Student: The target is a bacterial XRE family transcriptional regulator: MSVSYKKLWIHLIEKNMKRTDLIKLTGITSNTLANMGKDEYISMKNLERICKAMNLTPSDILEFVED

The starting binder is a nanobody, numbered sequentially along its chain: QVQLQESGGGLVQAGGSLRLSCAASGTIVSINPMGWYRQAPGKQREWVAGILISGRTVYADFVKGRFTISRDNAKNTVFLQMNSLKPEDTAVYYCNRLFTSRGESADPWGKGTQVTVSS

Predicted complex (target, then binder):
């Protein structure tokens, strides 16, 4: 079981927004953004920051995928 | 279904200013991140600015401090103050929710408001 943030990237692509704009939108760090780009797990606190800032649910941000 | 009506565009000389308005038919401005977008002829619609539920603002790199997004939650209205306008800012400007959950229907785009910047 692993994580994918593809849903989040699609939101940004659809708006012609850069992934680095996510830092300004949500207040996450550049290290957290880099980890998400590698499909690594993030803290629940960082997930909360993203969801509240963007008015999205966790299911809009990530999905768990089979290895 | 939310309807969006943009206004305030026009013809202006380079270096000039315009203030755009976006009236929404429902109570969406206070409970959603809102954004401004633009589309020049023959180009894809691109994001310009956003305002989050908290009131925090964010801008595309090309804005470079020239535009300011704001809102009036009581009037369900979003604004874009555009200063130091350049000919490359010529486009139809639209507002909409910044993000929509995958389980929701996308809001329809309004007619937009034309901004034309002459050299």
């Amino acid at each position: 079981m692993s994580v994918s943030y593809k849903k989040l990237w699609i939101h940004l692509i659809e708006k012609n927004m850069k992934r680095t704009d996510l830092i300004k939108l949500t207040g996450i760090t550049s290290n957290t953004l880099a980890n998400m780009g590698k499909d690594e797990y993030i803290s629940m606190k960082n997930l909360e920051r993203i969801c509240k800032a963007m008015n999205l649910t966790p299911s809009d941000i990530l999905e768990f995928v089979e290895d | 279904q939310v309807q969006l009506q943009e206004s305030g565009g026009g013809l202006v000389q380079a270096g000039g200013s315009l203030r755009l308005s976006c009236a929404a038919s429902g109570t969406i401005v206070s409970i959603n991140p809102m954004g401004w977008y633009r589309q020049a002829p023959g180009k894809q619609r691109e994001w310009v600015a956003g305002i989050l539920i908290s009131g925090r603002t964010v801008y595309a790199d090309f804005v470079k401090g020239r535009f300011t997004i704001s809102r009036d939650n009581a009037k369900n209205t979003v604004f874009l103050q555009m200063n130091s306008l350049k000919p490359e800012d010529t486009a139809v400007y639209y507002c909409n929710r910044l993000f929509t959950s995958r389980g929701e229907s996308a809001d329809p785009w309004g007619k937009g408001t034309q901004v034309t910047v002459s050299s």

Tutor: All structures and binding outcomes here are predictions from a modelled interface, not measurements.

Student: Consider F99L in CDR3, where Phe99 packs against target Leu12, Met17, Leu25, Met54 and Leu56. Does it raise, lower or preserve predicted binding?

Tutor: It lowers it, so the starting design remains our reference. The mutant has no reliable pose. Leucine is hydrophobic too, but probably too small to cover this patch as the ring does.

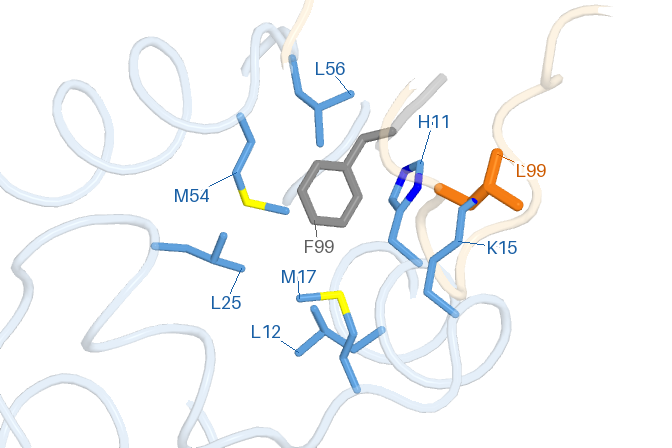
F99L near target Met17, Met54 and Leu56, with the old side chain gray, the new one orange and target residues blue. In every panel, a dashed line is a polar contact in that particular model; the text counts only contacts that most of the models share.

Student: Suppose the reference acquires Y59F and L98D. Tyr59 in CDR2 grazes target Lys24, and Leu98 in CDR3 grazes target Lys15 and Leu25. Which way does predicted binding move?

Tutor: Downward, with no dependable pose. A charge beside hydrophobic surface may be costly, but the lost tyrosine hydroxyl could matter too.

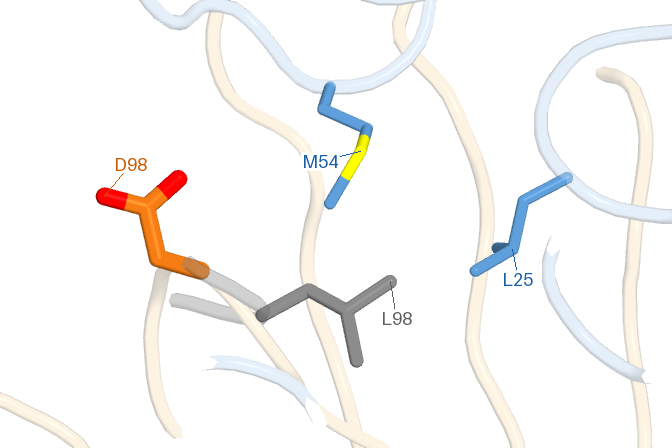
L98D near target Leu25 and Met54.

Student: Arg56 in CDR2 hydrogen-bonds to the backbone of target Lys24. Relative to the reference, would R56K be expected to raise or lower binding?

Tutor: Raise it, most likely, and this becomes the reference. Lysine keeps the charge and the same hydrogen bond, so the contacts don't explain the gain.

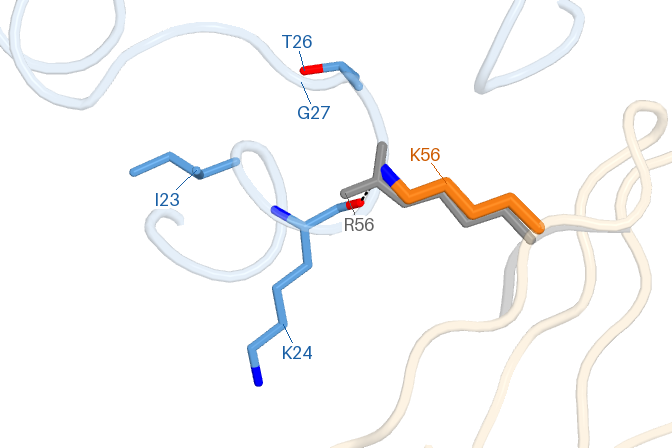
R56K near target Ile23, Lys24 and Thr26.

Student: I'm deciding whether to order F99L with R102N. Phe99 covers the hydrophobic patch, and Arg102 in CDR3 has a backbone hydrogen bond with target Asp60. Is predicted binding better or worse?

Tutor: Far worse, and no convincing pose emerges. F99L already hurts alone, so losing the ring probably contributes; Asn102's share is unclear.

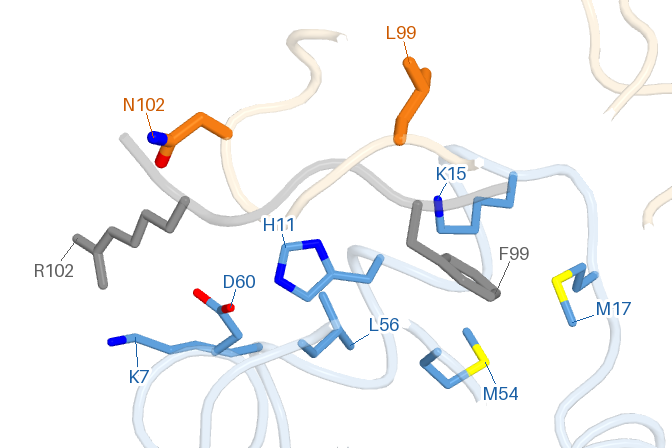
F99L and R102N near target Met54, Leu56 and Asp60.

Student: Consider I28T in CDR1 with T57L in CDR2. Neither original residue touches the target consistently. What happens to predicted binding?

Tutor: It is about the same, so the reference stays. Neither replacement makes steady contact. Binder Arg45 and Arg97 gain backbone hydrogen bonds with target Asn16 and Lys15, while binder Asn32 loses its bond to target Asn55, perhaps an even trade.

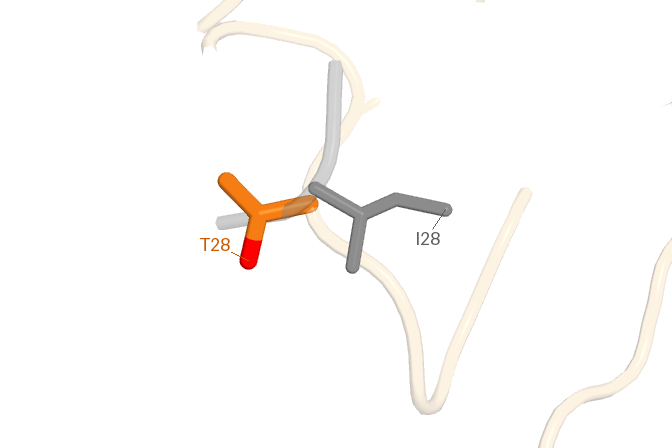
I28T, with no target residue close enough to draw.

Student: If the reference acquires L52A and F99Y, where does predicted binding go? Leu52 in CDR2 rests against target Leu25, and Phe99 against the hydrophobic patch.

Tutor: Downward, and the pose is uncertain. Alanine offers less packing surface, and tyrosine brings a hydroxyl to a greasy site. Either could be responsible.

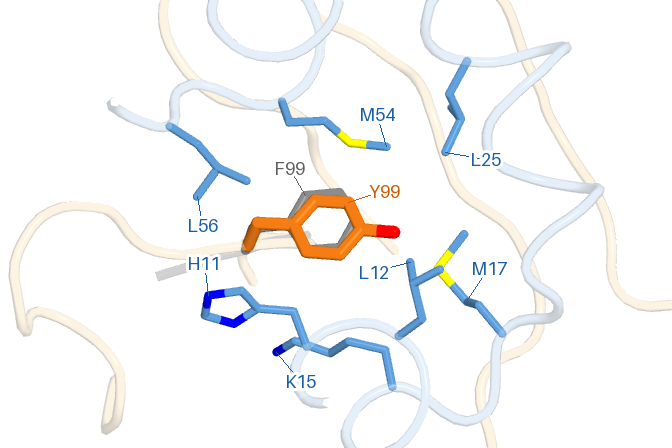
F99Y near target Met17, Leu25, Met54 and Leu56.

Student: Thr100 in CDR3 only brushes target His11 and Leu56. Would T100H be expected to raise or lower binding?

Tutor: Neither; it likely stays about level, and we keep the reference. Histidine brushes the same residues, suggesting a peripheral position. Binder Arg45 gains a backbone bond with target Asn16 and Phe99 reaches target His11, but binder Asp61 loses its salt bridge to target Lys18.

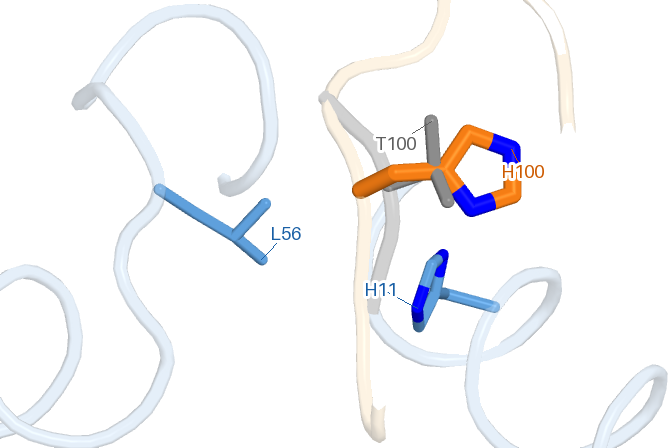
T100H near target His11 and Leu56.

Student: Should I order K56W with D107S? Lys56 bonds to the backbone of target Lys24, while Asp107 in CDR3 has no steady contact.

Tutor: Predicted binding improves, making this the reference. Trp56 packs on target Lys24, Ser107 makes no steady contact, and the pose shifts. Binder Trp47 now packs on target Lys15 and Asn16, and Tyr59 gains a backbone bond with that Asn16. Binder Ile31 and Pro33 let go of target Asn55, and Tyr37 of target Lys15. A broad ring may suit lysine's hydrocarbon stem, though the two changes aren't separated.

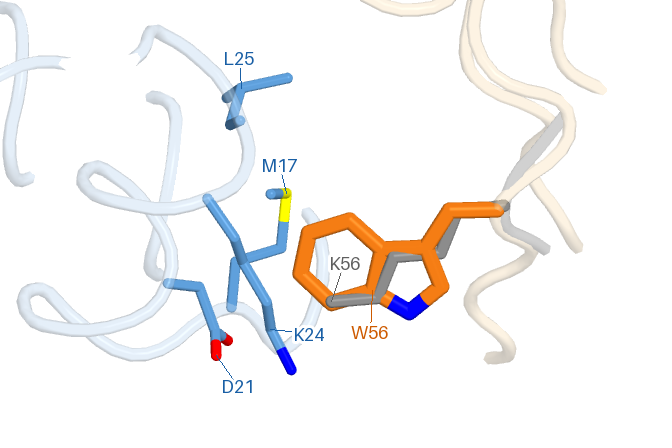
K56W near target Asp21, Lys24 and Leu25.

Student: Consider V58T. Val58 in CDR2 now lightly touches target Lys15 and Met17. Does predicted binding rise, fall or hold?

Tutor: It falls sharply, with no reliable pose. Threonine is nearly valine's size, so its hydroxyl may be poorly accommodated in this particular design, but such light contacts don't explain so large a drop.

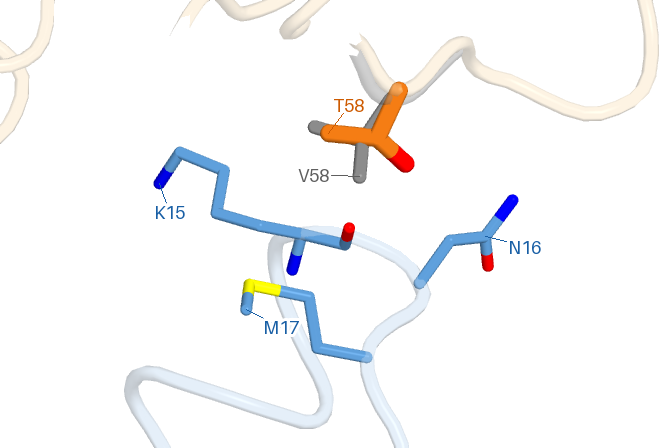
V58T near target Lys15, Asn16 and Met17.

Student: Suppose we introduce L98F and R102V. Leu98 packs on target Lys15 and shares a backbone hydrogen bond with it; Arg102 just grazes target Asp60. Which way does predicted binding move?

Tutor: Downward. Yet Phe98 keeps both interactions, it and Phe99 gain packing on target Met17, and Val102 still grazes target Asp60. The contacts don't explain the loss: more contact need not mean a better design.

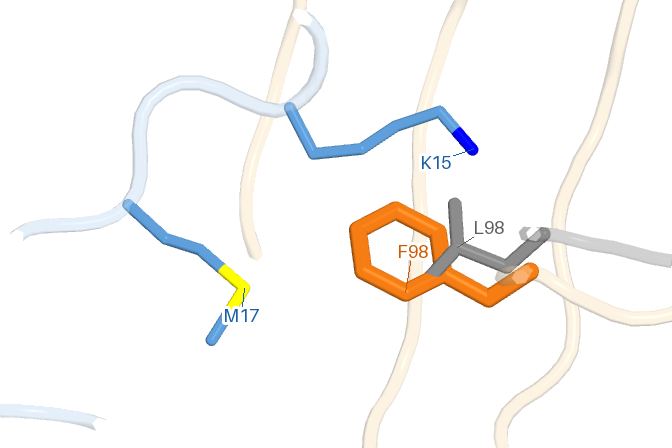
L98F near target Lys15 and Met17.

Student: Pro33 in CDR1 skims target Ala53, and Trp56 packs on target Lys24. Would P33Y with W56Y be expected to raise or lower binding?

Tutor: Lower it greatly, with no settled pose. Tyrosine could be too bulky at 33 or cover too little at 56.

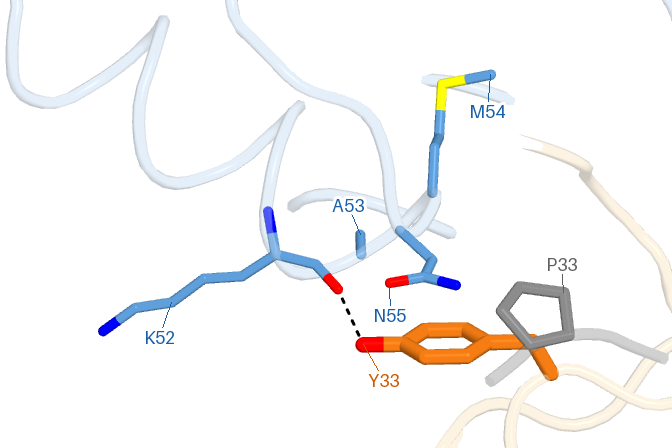
P33Y near target Ala53, Met54 and Asn55.

Student: I'm weighing L98Y with G103N. Leu98 holds target Lys15, and Gly103 in CDR3 is barely in contact with target Asp60. Better or worse in the prediction?

Tutor: Far worse, with no dependable pose. Every replacement for Leu98 so far appears in a poorer mutant, suggesting leucine fits well, though each comes with another change.

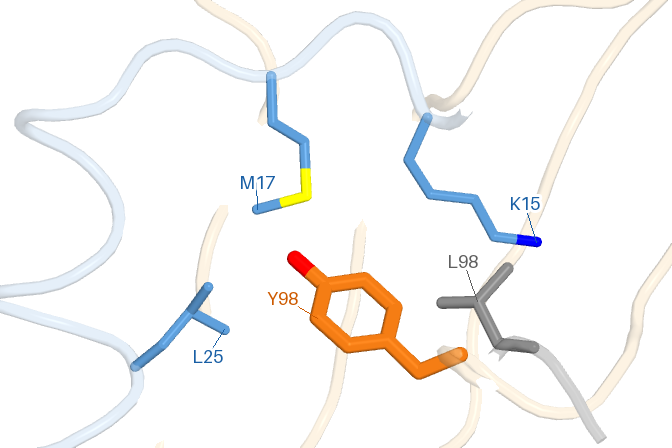
L98Y near target Lys15, Met17 and Leu25.

Student: Consider P33E with S101V. Pro33 skims target Ala53, and Ser101 in CDR3 hydrogen-bonds to target Asp60. What is the predicted effect?

Tutor: A large drop, and the binder can't be placed reliably. Valine lacks serine's hydroxyl for bonding to aspartate, while glutamate adds charge and removes proline's rigidity. Both are plausible costs.

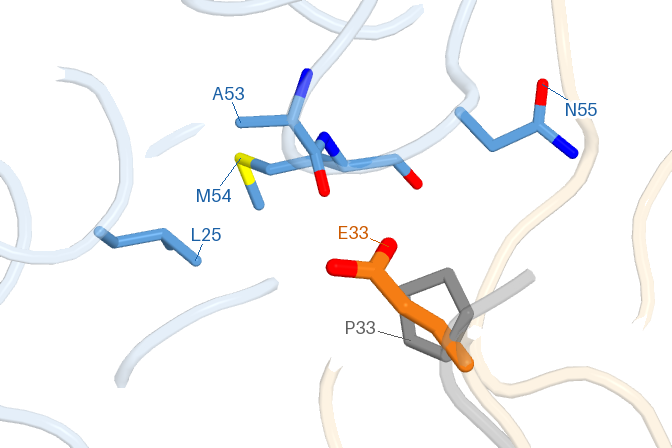
P33E near target Leu25, Ala53 and Met54.

Student: If the reference acquires I28D and W56K, where does predicted binding go? Ile28 has no steady contact, and Trp56 lies against target Lys24.

Tutor: Far downward. Asp28 makes no steady contact, and Lys56 only grazes target Lys24. The pose shifts: binder Ile31, Pro33 and Tyr37 recover their earlier contacts, while Trp47 and Tyr59 lose their newer ones. That suggests tryptophan supports the newer arrangement.

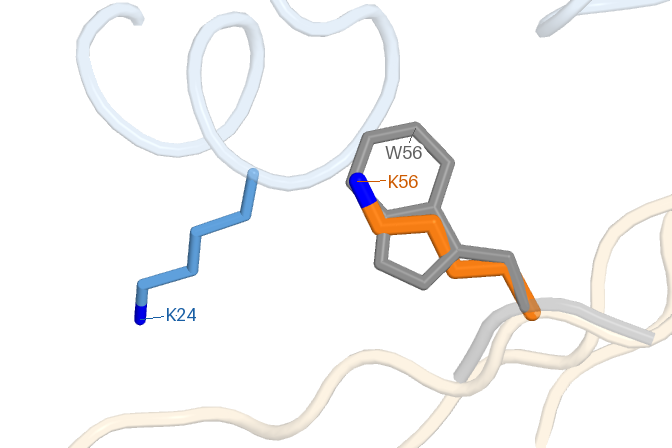
W56K near target Lys24.

Student: Would W56R with R102L be expected to raise or lower binding? Trp56 packs on target Lys24, and Arg102 brushes target Asp60.

Tutor: Lower it, by a lot. Arg56 bonds to the backbones of target Lys24 and Leu25. Leu102 packs on target Lys7 and His11 and has a backbone bond with Asp60. Still, the same older contacts return at the expense of the newer ones. Both mutants showing this reversal lose Trp56 and keep Ser107, strengthening the case for the tryptophan.

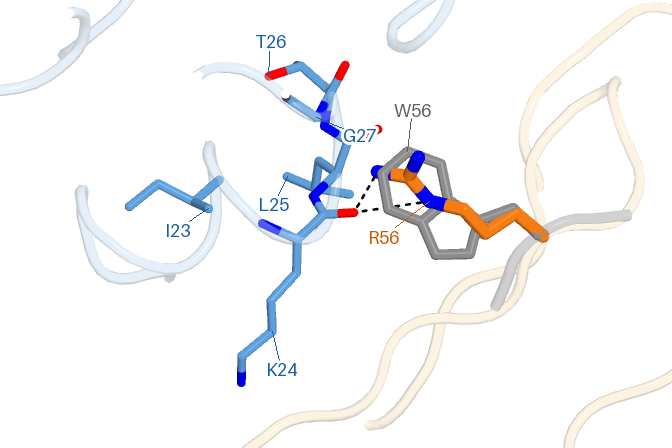
W56R near target Lys24, Leu25 and Thr26.

Student: Is S54N with G103S worth ordering? Ser54 in CDR2 has no steady contact, and Gly103 grazes target Asp60.

Tutor: Predicted binding is better, and this becomes the reference. Asn54 lightly touches target Lys24 and Leu25, and Ser103 target Thr57. Binder Asn32 gains packing on target Asn55, and Leu52 on target Leu25. These modest polar side chains may help the loops settle, but neither can be credited alone.

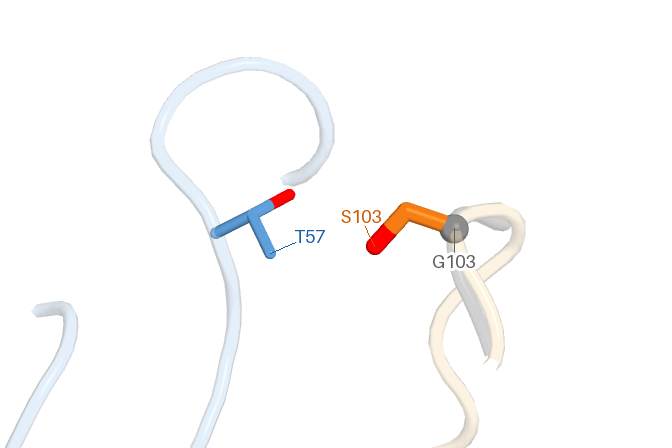
G103S near target Thr57.

Student: Consider L98E with F99N. Leu98 holds target Lys15, and Phe99 now packs on target His11, Lys15, Met17, Met54 and Leu56. How does predicted binding respond?

Tutor: It drops steeply, with no convincing pose. Glutamate might seem a partner for lysine, but making both residues polar probably strips the interface of its hydrophobic center.

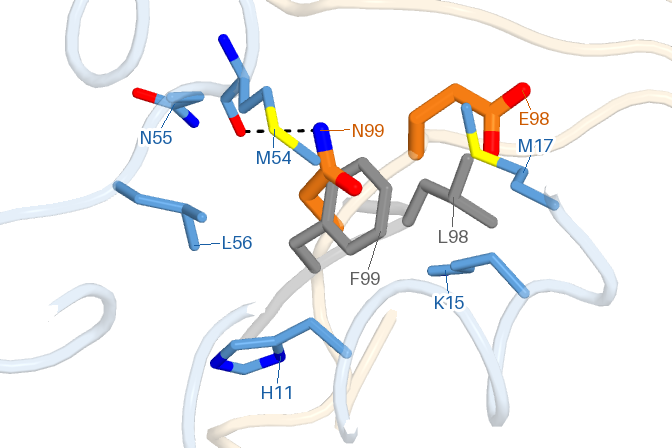
L98E and F99N near target Lys15, Met17, Met54 and Leu56.

Student: Suppose we make N32K and L52I. Asn32 in CDR1 bonds to and packs on target Asn55; Leu52 packs on target Met17 and Leu25. Which way does predicted binding move?

Tutor: Far downward. Lys32 only brushes target Asn55, and Ile52 packs on target Leu25 and Ala53. The pose shifts, restoring some earlier contacts, but binder Trp56 leaves target Asp21 and Lys24, and Trp47 leaves target Asn16 while gaining Met17. The lost amide or the altered branching could unsettle the fit.

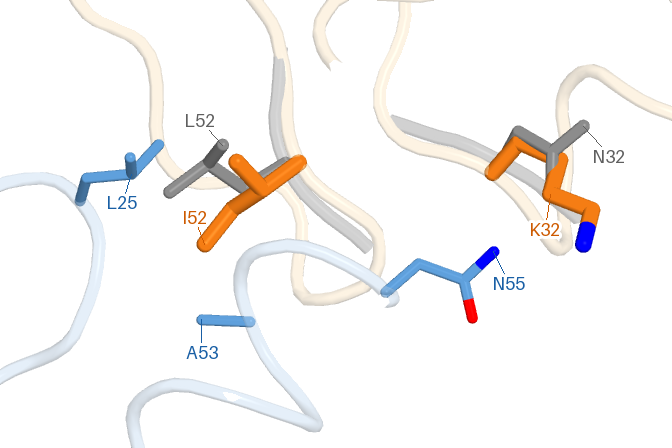
N32K and L52I near target Leu25, Ala53 and Asn55.

Student: Ile31 in CDR1 has no steady contact, and Val58 lightly touches target Lys15 and Met17. Would I31K with V58T be expected to raise or lower binding?

Tutor: Raise it, most likely, so both are kept. Thr58 hydrogen-bonds to the backbone of target Lys15, Lys31 grazes target Lys52, and binder Glu104 gains packing on target Thr57. V58T alone fares badly before Asn54, Ser103 and Lys31 are present, so its hydroxyl may pay off only when the surroundings position it to bond.

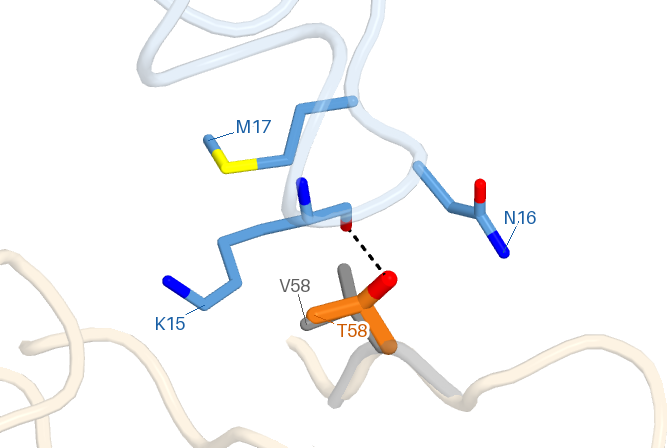
V58T near target Lys15, Asn16 and Met17.

Student: Which design is best overall?

Tutor: That last mutant, carrying I31K, S54N, R56W, V58T, G103S and D107S. It has a confidently modelled interface and is predicted to bind far better than the start: QVQLQESGGGLVQAGGSLRLSCAASGTIVSKNPMGWYRQAPGKQREWVAGILINGWTTYADFVKGRFTISRDNAKNTVFLQMNSLKPEDTAVYYCNRLFTSRSESASPWGKGTQVTVSS

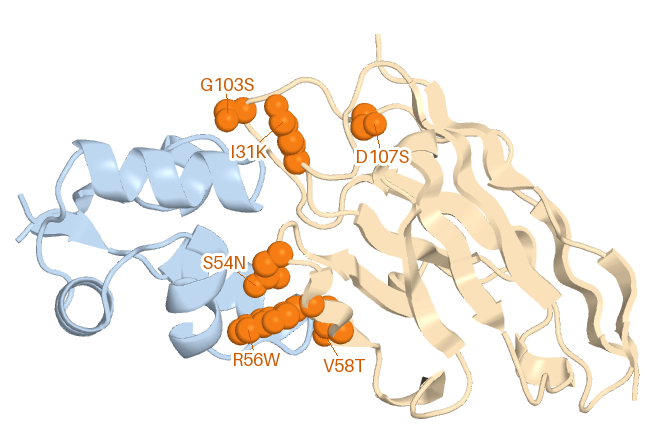
The final complex, with the target pale blue, the binder pale orange and side chains differing from the start as orange spheres.

Student: So what does this target want from a binder?

Tutor: The predictions favor a hydrophobic center: Phe99 against target His11, Lys15, Met17, Met54 and Leu56, with Leu98 on target Lys15 and Leu52 on target Met17 and Leu25. They favor broad aromatic rings alongside, Trp56 on target Asp21 and Lys24 and framework Trp47 on target Lys15 and Asn16, plus compact Pro33 against target Ala53 and Met54.

Around these, they favor small polar side chains with hydrogen-bond partners: Asn32 with target Asn55, Ser101 with target Asp60, Ser103 with target Thr57 and Ser59, and, in the right setting, Thr58 with the backbone of target Lys15.

They disfavor shrinking Phe99 or returning a basic residue to 56. On evidence from paired changes, they also discourage polar groups at 99, and charge or bulk at 33 and 98.